Q: The target is a DUF222 domain-containing protein, with the sequence: MGSSAVADREAMLAALAQIEELTAQMNRLSIDAFTDAELLDMQQRREAIARAQPVLDHRVYQRITSQSSPVALGAKNYAAVLSQRLRISTSEAHRRLDEAALFGPRTSLTGEPLAPTMPGFARGQAQGLIGAEHIKHLRWFFRELPGFVDFQTRENVEAQLAQHACERACQDFCV

The starting minibinder is: DESEENKKELIEFIERIVERIIEKLSDEESDEMIFKVLGLMKKIKEDPGKISNKTIQKVIVELFKILLKN

Here is the predicted structure of the unmutated complex.
Amino acid sequence: MGSSAVADREAMLAALAQIEELTAQMNRLSIDAFTDAELLDMQQRREAIARAQPVLDHRVYQRITSQSSPVALGAKNYAAVLSQRLRISTSEAHRRLDEAALFGPRTSLTGEPLAPTMPGFARGQAQGLIGAEHIKHLRWFFRELPGFVDFQTRENVEAQLAQHACERACQDFCV
Amino acid sequence: DESEENKKELIEFIERIVERIIEKLSDEESDEMIFKVLGLMKKIKEDPGKISNKTIQKVIVELFKILLKN
Repeated sequence: MGSSAVADREAMLAALAQIEELTAQMNRLSIDAFTDAELLDMQQRREAIARAQPVLDHRVYQRITSQSSPVALGAKNYAAVLSQRLRISTSEAHRRLDEAALFGPRTSLTGEPLAPTMPGFARGQAQGLIGAEHIKHLRWFFRELPGFVDFQTRENVEAQLAQHACERACQDFCV
Repeated sequence: DESEENKKELIEFIERIVERIIEKLSDEESDEMIFKVLGLMKKIKEDPGKISNKTIQKVIVELFKILLKN
């Protein structure tokens, strides 16, 4: 592991510290000088940031679940690991793990990188164009698809739906 | 036969989507959704042969667009 990986570790820790500091600063700042339109613009920006936040989560959870057992991490299953460490409900932990399995990086049996299971939606999320409601409907929708629908049709549907979802988000922001 | 079973499964899938979202819609949104859904179900029922993969894809895409509209 080279010095580039060590530099990325240090950069990540520094970025996290800055996010913590800036979050506290924003929470203290007055909004009295803002117009209501400006406040809505601010919230749009904050929402887009939130929509893209899971990109790192997916890499983290896929790494952990591929390399460690839940017992090695101190719990009976991965949802319990997350629930205990992150102070979230078991339901939310399962949701995050499921999402990471759909949108996160994968490796083949021979160790080669694979595209995510849902690559179009993964790209849309990374761009901040799709949010939690899209993903909630997506997960349910594909789970409910009839069994006779073949793999190629499922892939075609995923690509077409992801394009549609991203185009609607662009229309909403640009119109 | 197997084609008719696939049609039944597809119709049941459509019905589950409707059940999931209809209570969350305004009367106007519900009317628009019901109109589109009835058209899709009629197309499926009236097709005399096996449903093509392209028809399946089109139906599924239209249903998901309805689901995302809310």

A: All structures and binding effects discussed here are computed, not measured.

Q: Does F13W/F64K weaken binding?

A: Yes, predicted binding is far weaker. In the starting design, binder Phe13 lies against target Phe141, Glu144, Leu145 and Pro146, while binder Phe64 sits among target Phe121, His137, Leu138, Phe141 and Leu161. The variant cannot be placed reliably. Burying a charged lysine in that mostly nonpolar pocket is a plausible cause, though the larger tryptophan may contribute.

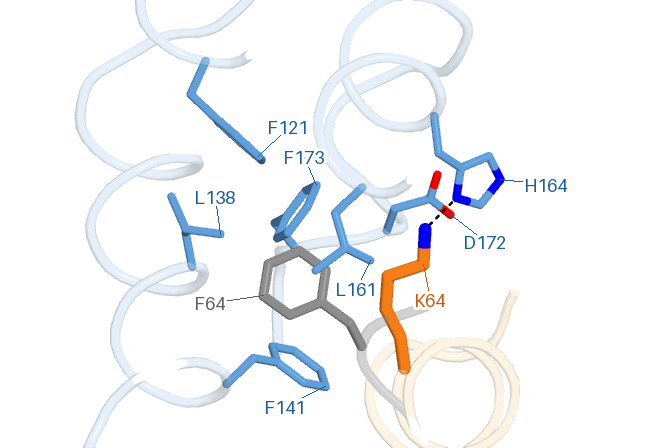
F64K is shown near target Phe121, Leu138, Phe141 and Leu161, with the old side chain gray, the new one orange and target residues blue. Here and below, any dashes link polar atoms that lie close in one sampled model; the text counts only contacts that most of the models share.

Q: Would N53K/I60L be considered an affinity-maturing change?

A: Yes, it matures predicted affinity and becomes the running best. Binder Lys53 forms a salt bridge with target Asp150, where asparagine made a hydrogen bond. Binder Leu60 keeps isoleucine's contacts with target Phe141, Leu145, Val149 and Val157. Charge pairing, a better hydrophobic fit or both could explain the gain.

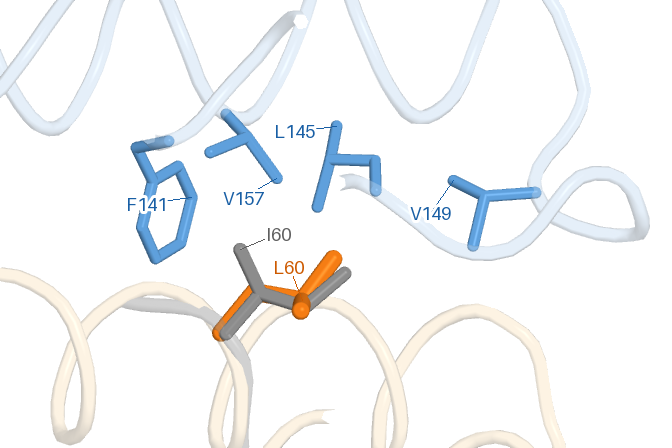
I60L is shown with target Phe141, Leu145, Val149 and Val157.

Q: Does L10V/L68P reduce the binder's affinity for the target?

A: Yes, modelled affinity falls sharply. Binder Val10 meets target Phe148, which leucine only grazed. Binder Pro68 trades packing against target His134 for a backbone hydrogen bond to His137, which binder Leu67 stops touching. Proline may distort the end of the third helix.

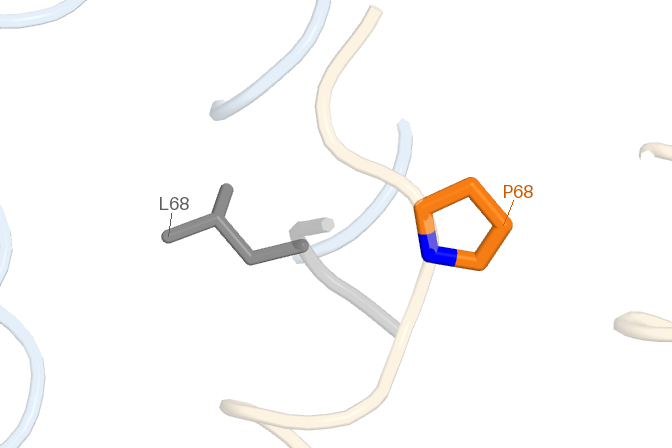
L68P is shown with the old binder laid onto the new pose and no target residue close enough to draw.

Q: Does F13G/K65T/L68Q weaken binding?

A: Yes, greatly, in the prediction, and no dependable bound arrangement emerges. Glycine removes the binder's Phe13 ring and tends to destabilize helices, while the other substitutions replace side chains touching target His164 and His134. Their effects cannot be separated.

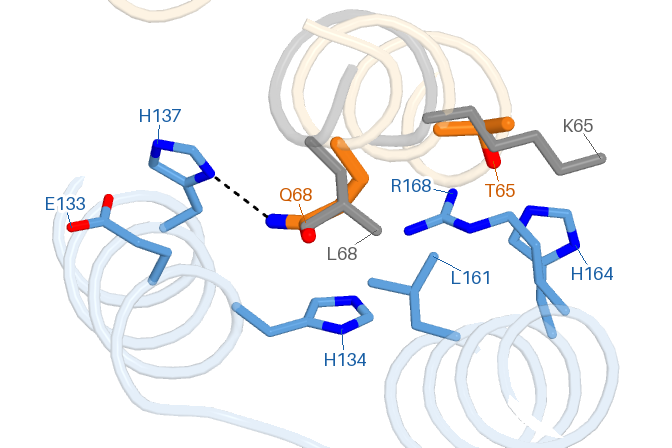
L68Q and K65T are shown with target His134, His137, Leu161 and His164.

Q: Would L60V/K65H count as affinity-maturing?

A: No, it erodes predicted affinity. Binder His65 adds a hydrogen bond to target His164, but the shorter Val60 no longer reaches target Val149, and binder Leu67 loses target His137 and Phe141. The lost packing may outweigh the new bond.

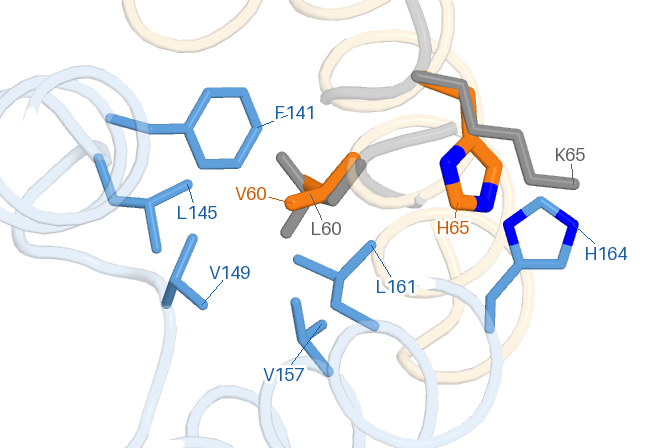
L60V and K65H are shown with target Phe141, Val149, Val157 and His164.

Q: Does F13L/L60V/L68Q reduce affinity?

A: Yes, it is predicted to. Binder Leu13 keeps only target Glu144 of phenylalanine's partners, and Val60 again loses target Val149. Binder Gln68 still touches target His134. Thinner hydrophobic coverage is a likely explanation.

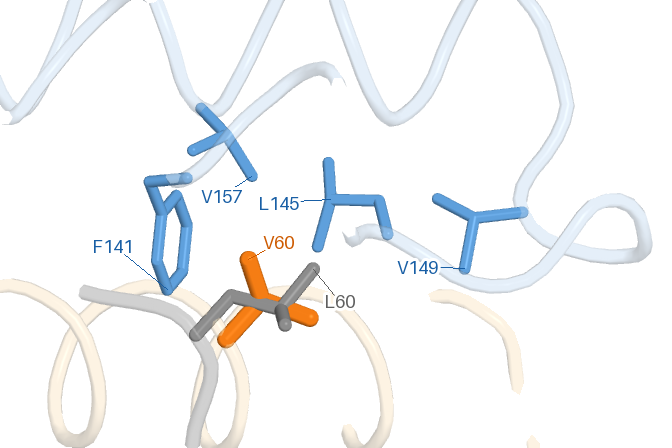
L60V is shown with target Phe141, Leu145, Val149 and Val157.

Q: Does F64Y/L67K weaken binding?

A: Yes, computed binding is much weaker. Binder Tyr64 gains a hydrogen bond to target His134 but loses His137. Binder Lys67 hydrogen-bonds to target His137 but gives up leucine's contact with Phe141. Polar bonds seem a poor exchange for nonpolar packing here.

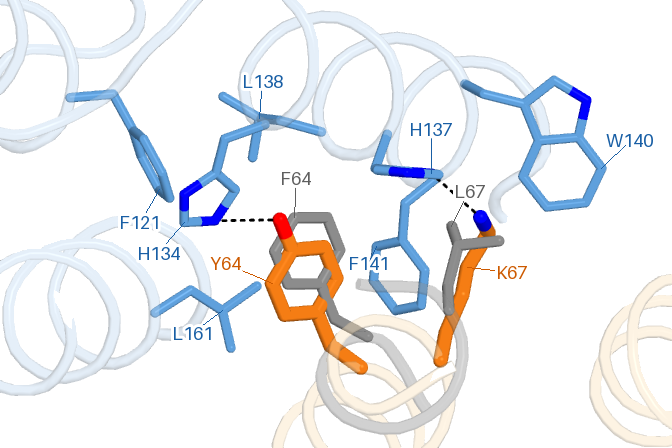
F64Y and L67K are shown with target His134, His137, Trp140 and Phe141.

Q: Would I17V/L68I be an affinity-maturing change?

A: Yes, predicted affinity improves, making this the running best. Binder Ile68 touches target His137 as well as His134, while the smaller Val17 keeps target Trp140 but loses Phe141 in this model. Binder Leu10 and Leu63 also gain contact with target Phe148 and Phe141, respectively, so the benefit may be spread across the interface.

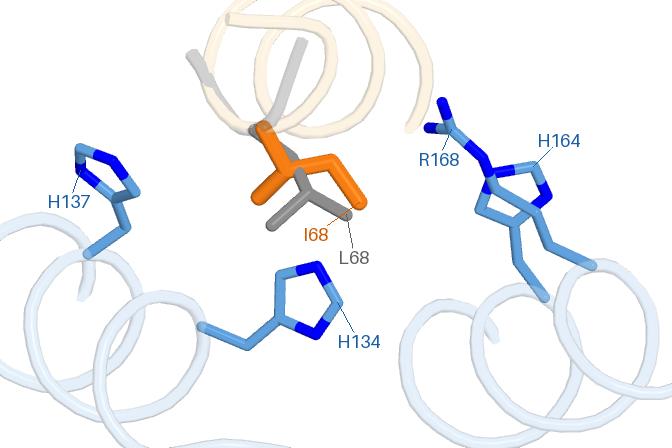
L68I is shown with target His134, His137, His164 and Arg168.

Q: Does N6D/M33V/K65N reduce affinity for the target?

A: No, it raises predicted affinity, and all three substitutions carry forward. Binder Asp6 rests against target Phe148 as asparagine did, position 33 has no lasting target contact either way, and Asn65 only brushes target His164, where lysine packed. Binder Phe64 gains target His134, and binder Gln57 moves its hydrogen bond from target Asn156 to Gln160. These shifts do not clearly explain the gain.

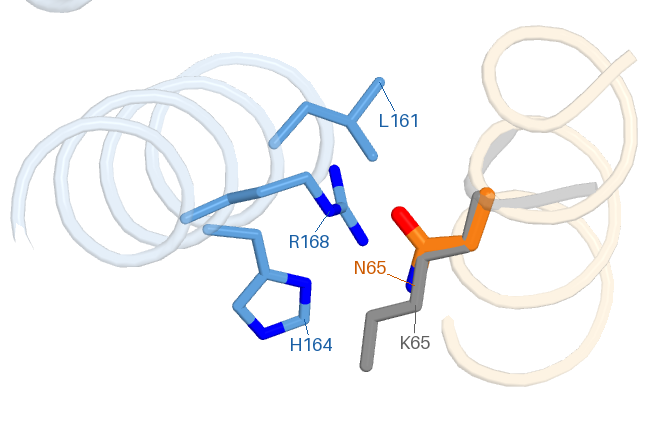
K65N is shown with target Leu161, His164 and Arg168.

Q: Does K53L/L67H weaken binding?

A: Yes, the predicted loss is large. Binder Leu53 cannot form the salt bridge to target Asp150, and binder His67 keeps none of leucine's contacts with target His137, Trp140 and Phe141. The third helix appears to lose an anchor at each end.

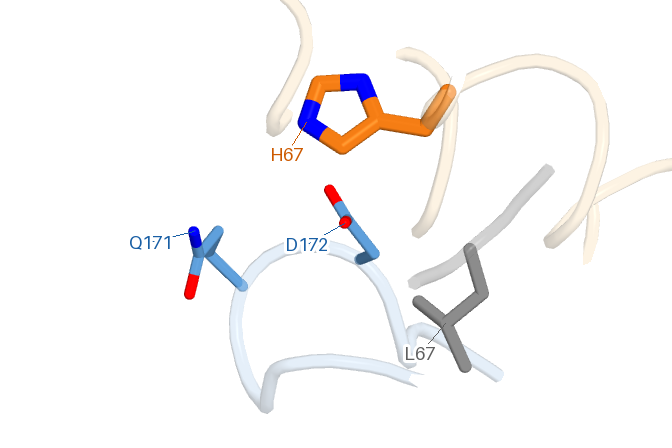
L67H is shown near target Gln171 and Asp172, with the old binder laid onto the new pose.

Q: Would V37M/Q57T mature affinity?

A: No, modelled affinity stays about flat, so the running best stands. Binder position 37 has no persistent target contact before or after. Binder Thr57 keeps target Val157 but loses Asn156 and the hydrogen bond to Gln160, suggesting that this bond matters little.

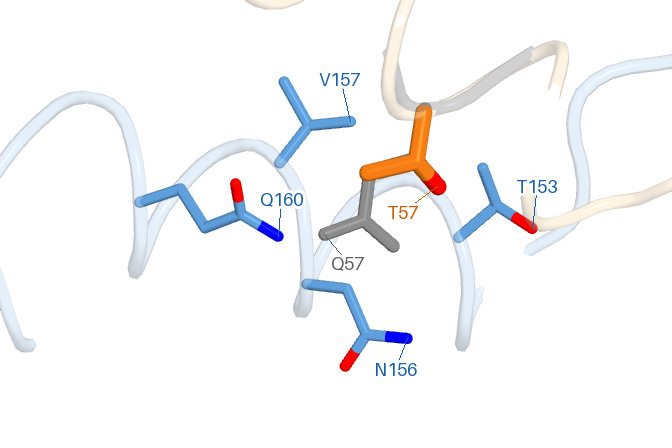
Q57T is shown with target Thr153, Asn156, Val157 and Gln160.

Q: Does L60W/L63I/N65S reduce affinity?

A: Yes, predicted affinity drops steeply, and the binder's placement becomes uncertain. Binder Leu60 fits among target Phe141, Leu145 and Val157, where tryptophan may be too bulky. Replacing binder Leu63, which also touches target Phe141, or the peripheral Asn65 could contribute.

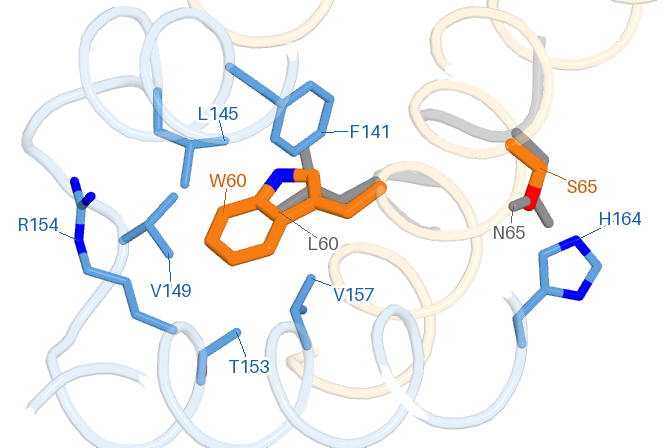
L60W and N65S are shown with target Phe141, Leu145, Val157 and His164.

Q: Does R20F/F64Y weaken binding?

A: Yes, it is expected to. Binder Phe20 keeps arginine's contact with target Trp140 and adds His137, but binder Leu67 loses Trp140. Binder Tyr64 again bonds to target His134 and loses His137. Its hydroxyl may suit the pocket poorly, though neither tyrosine variant isolates it.

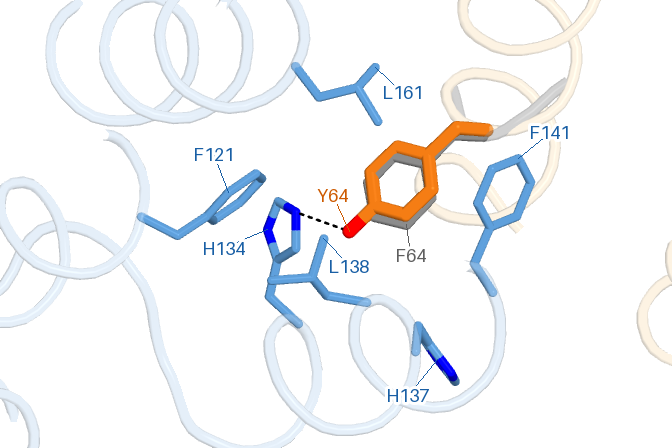
F64Y is shown with target His134, His137, Leu138, Phe141 and Leu161.

Q: Would L60M/F64L/L67M be considered affinity-maturing?

A: No, it severely erodes computed affinity. Both methionines retain the leucines' partners, but binder Leu64 loses target His134, His137 and Leu138 while gaining Phe142. Binder Ile68 also loses both histidines. The aromatic ring may be needed to seat this end of the helix.

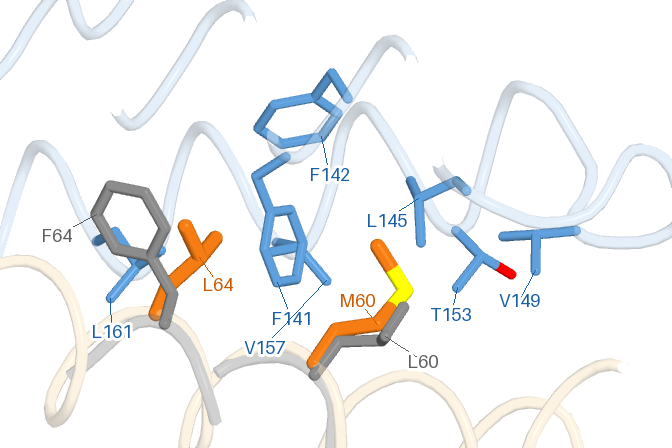
L60M and F64L are shown with target Phe141, Phe142, Val157 and Leu161.

Q: Does R20Y/K53M reduce the binder's affinity?

A: Yes, by a wide predicted margin. Binder Tyr20 adds a hydrogen bond to target His137, while binder Leu67 loses target Trp140. Binder Met53 touches target Phe148 instead of pairing with Asp150. As with the K53L variant, losing the salt bridge is a likely cost.

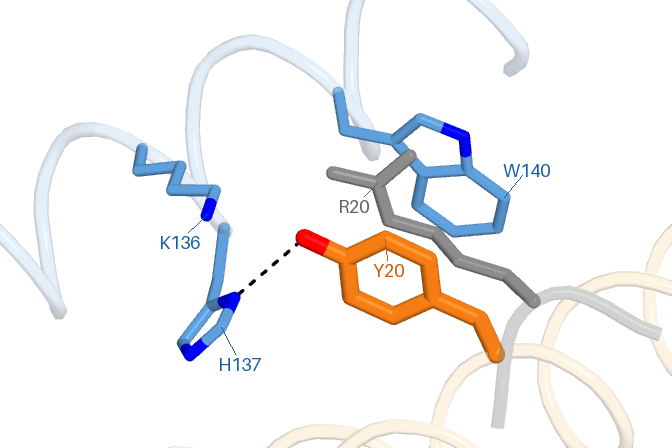
R20Y is shown with target Lys136, His137 and Trp140.

Q: Does L10M/V61I weaken binding?

A: No, predicted binding looks essentially unaffected, and the running best stays. Binder Met10 reaches target Pro146 in addition to Phe148, and binder Ile61 meets target Gln160 and Leu161 just as valine does. Both sites seem to tolerate these conservative substitutions.

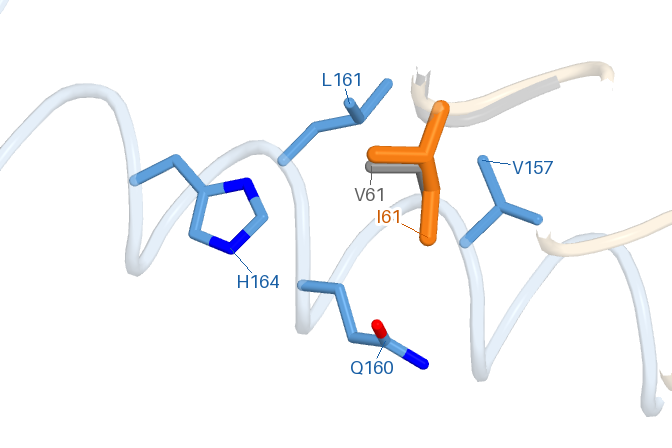
V61I is shown with target Val157, Gln160, Leu161 and His164.

Q: Would E9D/L60M count as affinity-maturing?

A: No, it erodes predicted affinity. Binder Asp9 touches target Pro146 as well as Phe148, and Met60 keeps leucine's partners. Binder Leu67 loses target Phe141, but the contacts otherwise offer little explanation.

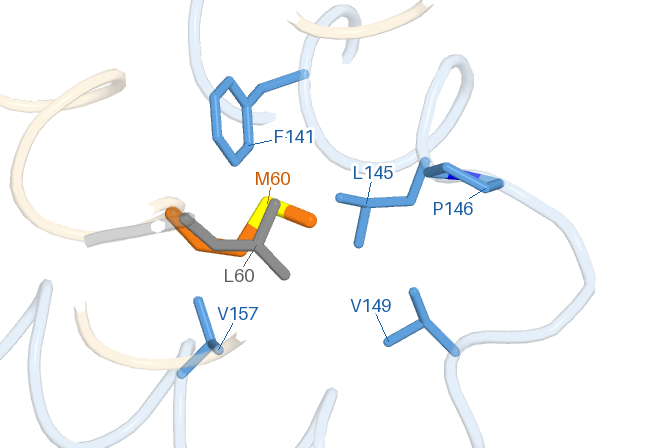
L60M is shown with target Phe141, Leu145, Val149 and Val157.

Q: Which design is best overall?

A: The one carrying N6D/I17V/M33V/N53K/I60L/K65N/L68I, which is predicted to bind far better than the start and has a confidently modelled interface. Its sequence is: DESEEDKKELIEFIERVVERIIEKLSDEESDEVIFKVLGLMKKIKEDPGKISKKTIQKVLVELFNILIKN

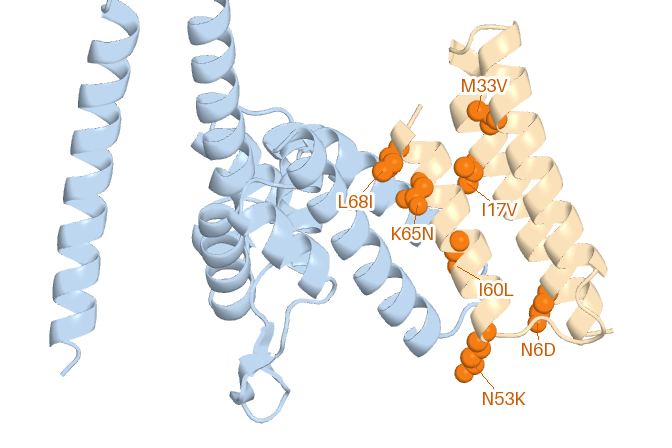
The final complex is shown with the target pale blue, the binder pale orange and side chains that differ from the start as orange spheres.

Q: What does this target want from a binder?

A: The predictions favor a hydrophobic face, formed by the binder's first and third helices, around target Phe141. On the binder, that means phenylalanine at 13 and 64, leucine at 60 and 67, and isoleucine at 68 beside target His134 and His137. Salt bridges flank this core, from binder Lys53 to target Asp150 and from the unvaried binder Arg16 to target Glu144. Binder positions 10, 37, 57 and 61 look more tolerant.

The predictions disfavor shrinking Phe13, replacing Phe64 with lysine, tyrosine or leucine, and putting valine, methionine or tryptophan at 60. They also disfavor polar side chains at 67, proline or glutamine at 68, aromatics at 20 and nonpolar replacements for Lys53. Every variant combines substitutions, so these preferences are inferences, but added hydrogen bonds to the target's histidines repeatedly fail to make up for contacts lost elsewhere.